# Fitting a nanobody to a helix end on an L7ae-like protein

How do you grip the end of a helix, where exposed backbone needs hydrogen-bond partners and a small nonpolar patch lies among charged side chains? That was the problem posed by this site on the 50S ribosomal protein L7ae-like protein from Bacillota.

Target sequence, possibly one domain of the protein: MYKKNMDKEKLEQMLNTSSKVVGSKQVLKGISDSTVRCVIVASDADAQIKKRIVAQAKAYGVEIVYVASKKRLGESAGVEVSAAAVGIVEAKA

Starting nanobody: QVQLVESGGGLVQAGGSLRLSCAASGFTNSDYVAAWYRQAPGKEREWVAAIDDDGGRTKYADSVKGRFTISRDNAKNTVYLQMNSLKPEDTAVYYCYVVPDDDYWGQGTQVTVSA

Predicted structure:
């Protein structure tokens, strides 16, 4: 039942080299319209939000990566608030 | 109570075709996203295709693009996978998967493709 979380340095590298969408609504939309190719989910996110995002990612074959906390994910994504999820759209050119 | 029943599997020669069906019951409407996964012996379950709730958007794994077509008939609450130009590497148990409810999986249907 233990899931490995991506460490902060690798998370920041990924987020700094990719365009992204932030937040559960934008992530869910991006999964269904194929603009999101990978989802980063905070392990401490609300259980219902996490379940919804994970189920939709599985349905569309989108890769799921876990990080330890919403606070870390928000900070690494460059927002001043916590983020439950971030969707990776495309590597920056 | 949600139930998924896959059917249509069987033994077929390479180059042949099969059509899989997934009958979904226990839903009050058709507002679910559906997908097919497959699992070959000794391998992890692999995503194959997805279709949104009204059939307007489909997505495929690279390994099946151009050969497989996912579709649905919402009047029958049934999802289909048309498999053409089958290859031995397509041999697997094929599973139906639906959202938004909990990870509902069907029992699977065996597809065997002989050389």
């Amino acid at each position: 039942m233990y899931k490995k979380n991506m460490d902060k340095e690798k998370l920041e590298q990924m987020l700094n080299t990719s365009s992204k969408v932030v937040g559960s609504k934008q992530v869910l939309k991006g999964i269904s319209d194929s603009t999101v190719r990978c989802v980063i989910v905070a392990s401490d996110a609300d259980a219902q939000i996490k379940k919804r995002i994970v189920a939709q990612a599985k349905a569309y074959g989108v890769e799921i990566v876990y990080v330890a906390s919403k606070k870390r994910l928000g900070e690494s994504a460059g927002v001043e608030v916590s983020a439950a999820a971030v969707g990776i759209v495309e590597a920056k050119a | 109570q949600v139930q998924l029943v896959e059917s249509g599997g069987g033994l077929v020669q390479a180059g042949g075709s099969l059509r899989l069906s997934c009958a979904a019951s226990g839903f009050t409407n058709s507002d679910y996203v559906a997908a097919w996964y497959r699992q070959a012996p000794g391998k992890e379950r692999e995503w194959v295709a997805a279709i949104d709730d009204d059939g307007g958007r489909t997505k495929y794994a690279d390994s099946v693009k151009g050969r497989f077509t996912i579709s649905r008939d919402n009047a029958k609450n049934t999802v289909y996978l048309q498999m053409n130009s089958l290859k031995p590497e397509d041999t697997a148990v094929y599973y139906c998967y639906v959202v938004p409810d909990d990870d509902y999986w069907g029992q699977g249907t065996q597809v065997t493709v002989s050389a």

All structures and binding effects here were computed rather than measured, and may be mistaken. Numbering is sequential along each chain and follows no antibody scheme.

Initially, binder Y97, Y37, W47 and K59 hydrogen-bonded to the backbone of target A55, K58, A59 and Y60, respectively. Binder V33, A35, A50 and V99 added nonpolar packing, while D102 and D103 formed salt bridges. A script chose the replacements, and each candidate was compared with the baseline, the best design up to that point.

## 1. N29D and G55T

Combining N29D in CDR1 with G55T in CDR2 was predicted to weaken binding, so the baseline stood. Neither original residue held a steady target contact, yet the candidate could not be placed reliably. The contacts did not explain why.

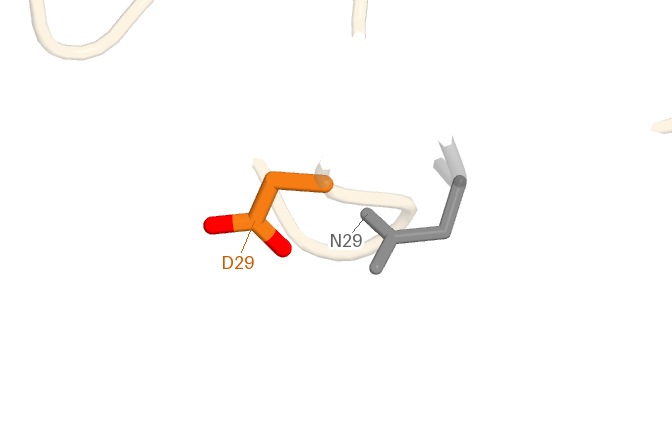
N29D is overlaid on the earlier pose, with the old side chain gray and the new one orange; target residues, blue in close-ups, are too distant to appear. Throughout, dashed lines are the polar contacts of just the one model drawn; a bond that most other predictions lack is treated as absent in the text.

## 2. R57K, D102E and D103S

R57K in CDR2, with D102E and D103S in CDR3, was superior by the score and became the baseline. Binder R57 had hydrogen-bonded to the backbone of target S32 and rested against D33, whereas lysine only grazed them. The longer E102 kept the salt bridge to target K51. S103 gave up the bridge to target K58 and brushed A55.

The gain had no obvious source in these contacts. Exposed polar pairings may have contributed little, since water competes for them.

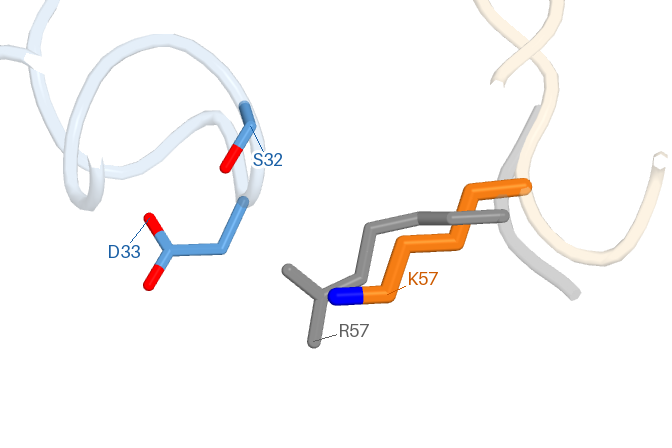
R57K is shown beside target S32 and D33.

## 3. V33I and E102R

V33I in CDR1 and E102R in CDR3 were together predicted to strengthen binding, and both were carried forward. In the baseline, V33 lay against target A59 and Y60. Isoleucine, one carbon larger, kept those contacts and also reached Q56. The charge reversal at 102 removed the salt bridge to target K51 and left no lasting contact. Broader packing may have outweighed that loss, but neither replacement was tested alone.

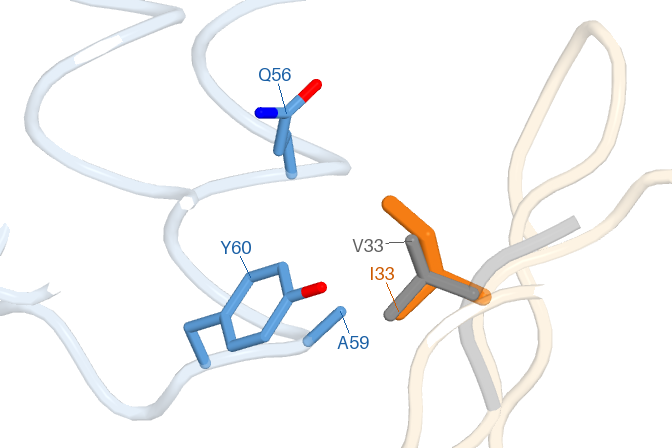
V33I appears with target Q56, A59 and Y60.

## 4. A35G, D52N and Y97F

The candidate carrying A35G, D52N and Y97F, one in each CDR, was far inferior by the score and was dropped. Glycine lacked the methyl group that had met target A59. Without its hydroxyl, residue 97 lost the hydrogen bond to the target A55 backbone, and it also left K58 while remaining against A59. Residue 52 skimmed target Y60 either way. Binder I33 lost its contact with target A59 too, suggesting that the whole patch had loosened.

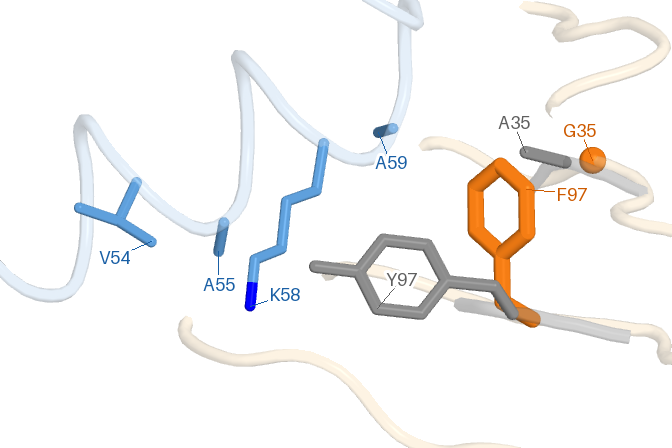
Y97F and A35G are drawn with target V54, A55, K58 and A59.

## 5. A50L, Y97R and V99F

A50L in CDR2, plus Y97R and V99F in CDR3, was predicted to be severely damaging and was not kept. Binder A50 had fitted against target Y60, V99 against A55, and Y97 along A55, K58 and A59. No credible bound arrangement emerged afterward. Crowding by leucine or phenylalanine was plausible, as was the cost of trading an aromatic ring for a flexible, charged chain.

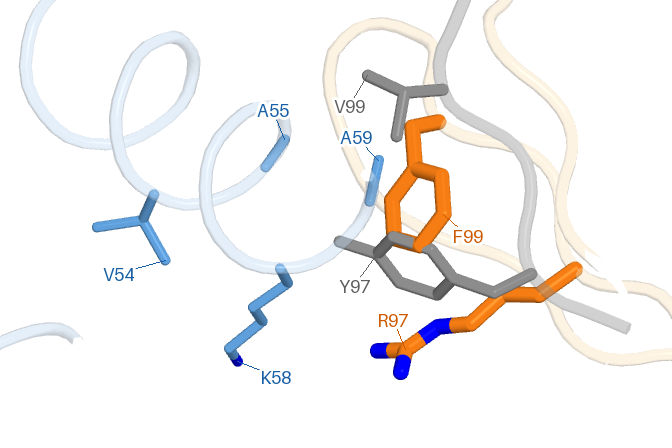
V99F and Y97R are shown near target V54, A55, K58 and A59.

## 6. A35I and Y97M

Pairing A35I with Y97M was predicted to weaken binding greatly, leaving the baseline unchanged. Both original residues had touched target A59, and the candidate's position was uncertain. Isoleucine added branched bulk, while methionine could not donate tyrosine's hydrogen bond to the target backbone. Either could have been responsible.

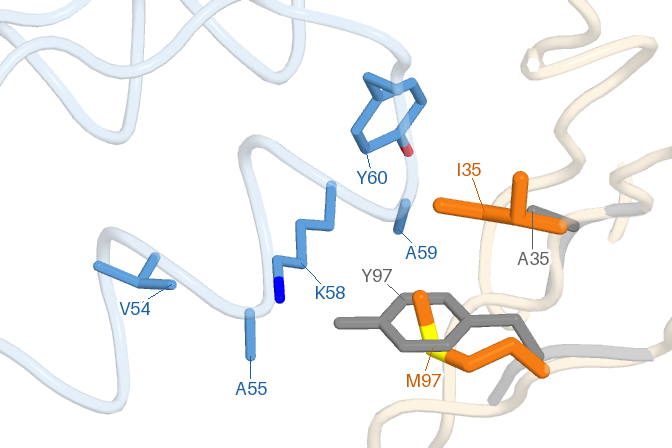
Y97M and A35I are overlaid on the earlier pose near target V54, A55, K58, A59 and Y60.

## 7. A35L and S103Y

With A35L and S103Y, the design was markedly inferior by the score and was set aside. Binder A35 had nestled against target A59, while S103 only just reached A55. Enlarging both left no dependable model of the complex. Limited room at 35 seemed a likely cause, though the new tyrosine could not be excluded.

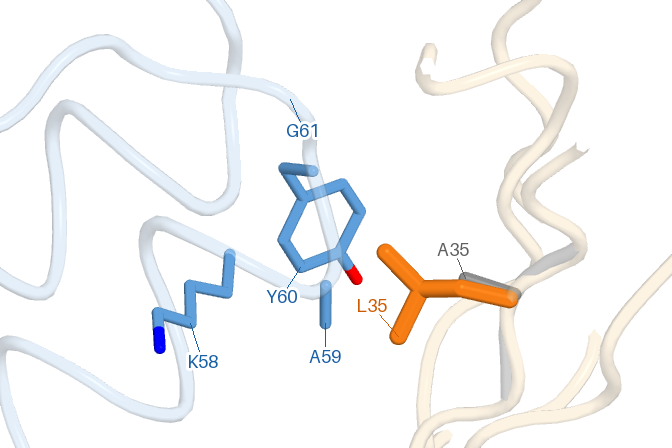
A35L is superimposed on the earlier pose with target K58, A59, Y60 and G61.

## 8. P100Q

P100Q in CDR3 was predicted to be tolerated, with essentially no change, and the baseline kept proline. Neither residue engaged the target consistently. The loop apparently did not depend on proline's rigid ring here, and glutamine's amide found no target partner.

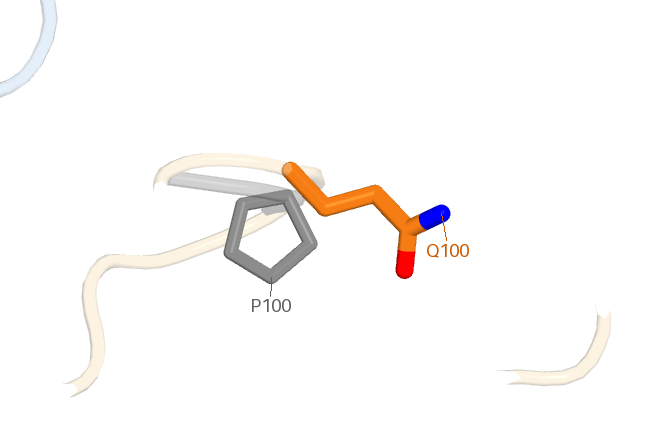
P100Q is shown with no target residue near enough to draw.

## 9. Y97S

On its own, Y97S was predicted to be highly damaging, so tyrosine stayed. Its ring had covered target K58 and A59 while its hydroxyl bonded to the A55 backbone. With serine, the binder had no convincing placement. Serine also carries a hydroxyl, but presumably could neither span that distance nor replace the ring's packing surface.

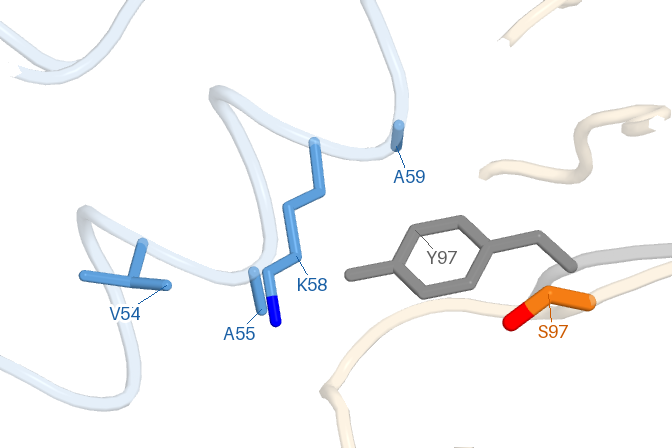
Y97S appears alongside target V54, A55, K58 and A59.

## 10. A35Y, K57H and V99M

A35Y, K57H and V99M gave a candidate that was much inferior by the score, and none was retained. Previously, binder A35 and V99 had met target A59 and A55, respectively, and K57 had lightly touched S32. The new contacts could not be assigned with confidence. Larger side chains facing the target alanines may have held the surfaces apart.

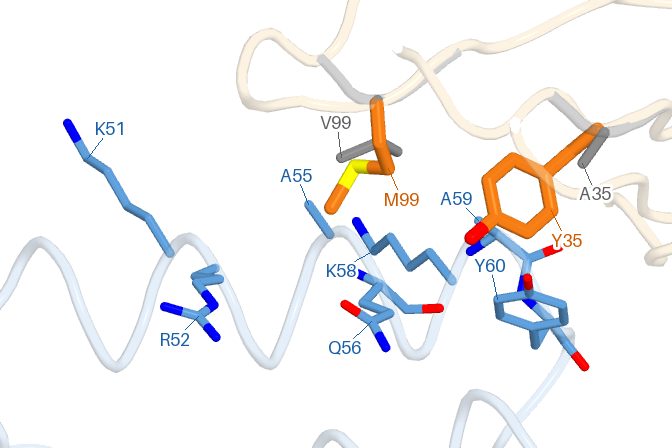
V99M and A35Y are overlaid on the earlier pose among target residues including A55, Q56, K58, A59 and Y60.

## 11. D52I and K59S

The CDR2 replacements D52I and K59S were predicted to weaken binding sharply and were discarded. Binder D52 had made only glancing contact with target Y60, whereas binder K59 had hydrogen-bonded to its backbone. No reliable complex was obtained. Serine was probably too short to preserve that bond, although making position 52 hydrophobic could also have mattered.

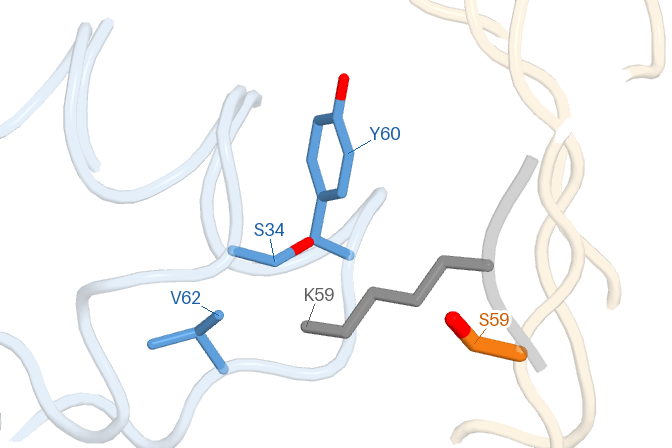
Binder K59S is drawn with target S34, Y60 and V62.

## 12. I33M, A35L and V99Y

Together, I33M, A35L and V99Y were predicted to be very damaging, and the baseline held. The original side chains had collectively covered target A55, Q56, A59 and Y60, but the candidate found no well-defined fit. Longer or bulkier groups offer more surface to bury, yet here they may have exceeded the available space.

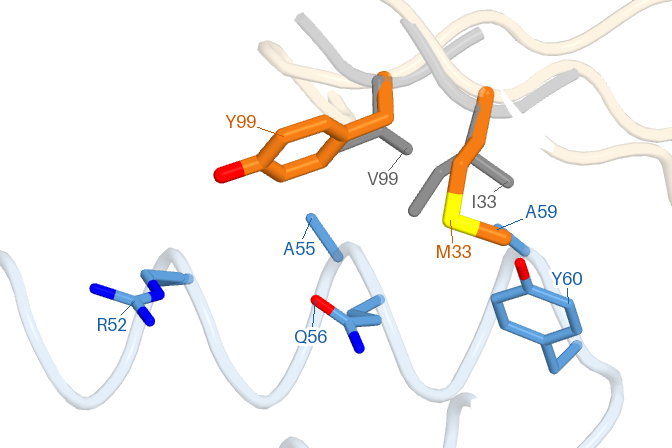
V99Y and I33M are laid onto the earlier pose beside target R52, A55, Q56, A59 and Y60.

## 13. D53P

D53P in CDR2 was predicted to be advantageous and entered the baseline. Aspartate had made no persistent target contact, and proline merely brushed target Y60. So light a touch seemed insufficient to explain the gain. Proline may instead have restrained the loop in a useful shape, or removing the charge may have helped.

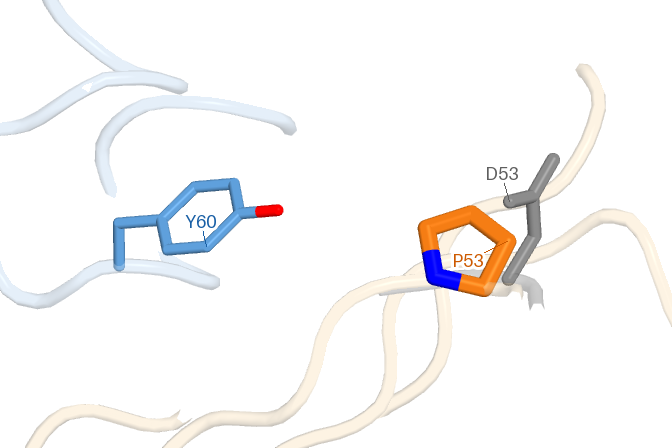
D53P is shown with target Y60.

## 14. K57R

Restoring arginine through K57R left the score about level, so lysine remained. Where lysine had grazed target S32 and D33, arginine lay against D33 and hydrogen-bonded to S34. Binder D52 also gained a hydrogen bond to target Y60. The costs of shedding water and ordering side chains may have cancelled these additions.

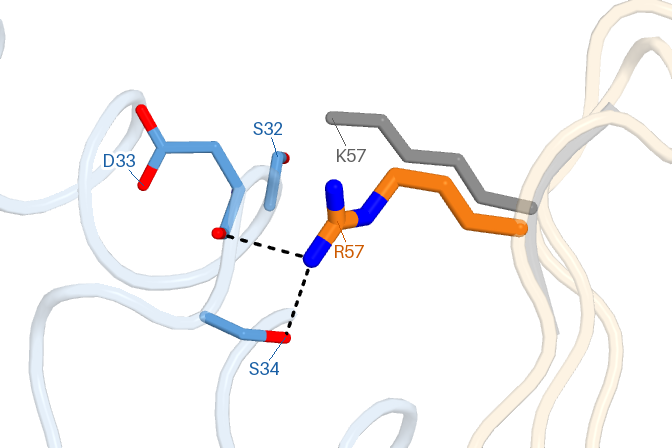
K57R appears beside target S32, D33 and S34.

## 15. P53D, P100D and R102D

Introducing P53D, P100D and R102D made the candidate inferior by the score, and it was not adopted. Binder D100 gained a backbone hydrogen bond with target R52, and D102 recovered the salt bridge to K51, while D53 lost proline's light touch on Y60. Undoing D53P probably contributed, though the added negative charge in CDR3 could also have carried a cost.

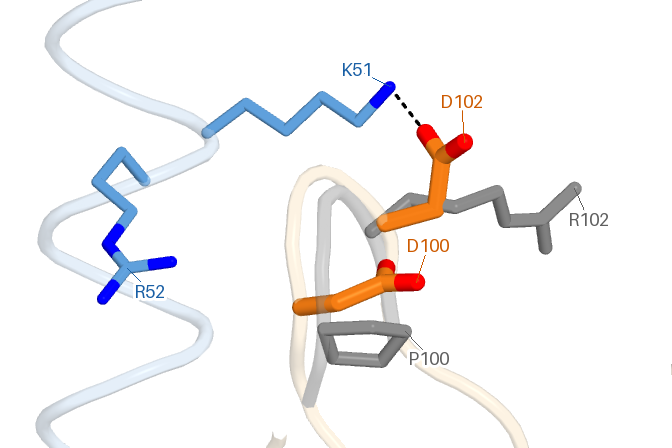
P100D and R102D are drawn with target K51 and R52.

## 16. A35V

A35V alone was predicted to weaken binding drastically, so alanine was retained. Its methyl group had sat against target A59, and with just two more carbons the binder could no longer be positioned reliably. This was the clearest sign of a tight space, consistent with the candidates carrying isoleucine, leucine or tyrosine here.

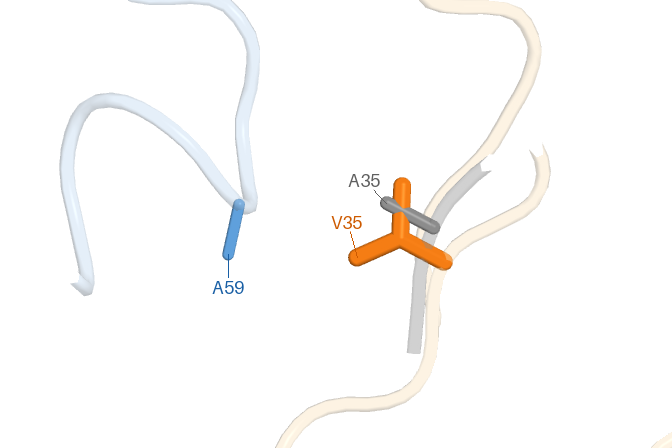
A35V is shown next to target A59.

## 17. I33L and A35S

The CDR1 pair I33L and A35S was predicted to be damaging and was left out. Leucine still met target Q56, A59 and Y60, and serine still met A59, so the contacts did not account for the decline. Altered branching at 33 or a poorly satisfied hydroxyl at 35 might have done so.

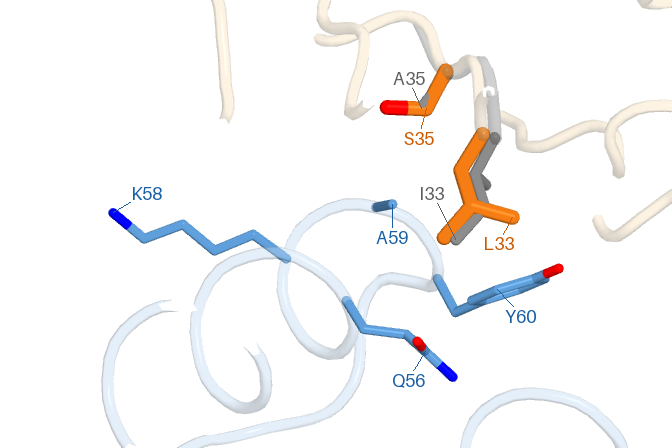
I33L and A35S appear with target Q56, K58, A59 and Y60.

## What the predictions favored

The best design was candidate 13, far superior to the start by the score, with a moderately confident predicted interface. Relative to the start, it carried V33I, D53P, R57K, D102R and D103S.

Final sequence: QVQLVESGGGLVQAGGSLRLSCAASGFTNSDYIAAWYRQAPGKEREWVAAIDPDGGKTKYADSVKGRFTISRDNAKNTVYLQMNSLKPEDTAVYYCYVVPDRSYWGQGTQVTVSA

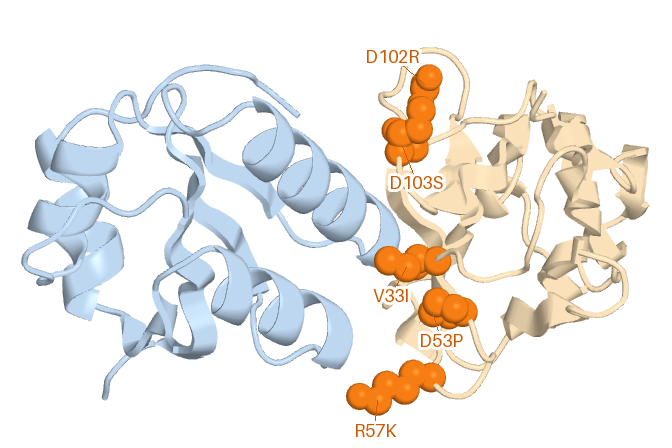
The final complex shows the target in pale blue and the binder in pale orange, with side chains that differ from the start as orange spheres.

The predictions favored a binder that hydrogen-bonded to the target backbone through Y37, W47, K59 and Y97. Of these, only Y97 was replaced alone, and the results pointed to a need for its reach and ring. Framework Y37 and W47 were never varied.

Around those bonds, the preferred binder surface was compact and nonpolar: alanine at 35, most clearly, along with I33, A50 and V99, whose evidence came from combined replacements. Proline was favored at 53, while position 57 accepted lysine or arginine and position 100 accepted proline or glutamine.

The models argued against enlarging A35, replacing Y97 or crowding the target's A55, A59 and Y60 patch. Extra salt bridges and hydrogen bonds at the rim were no assurance of stronger predicted binding.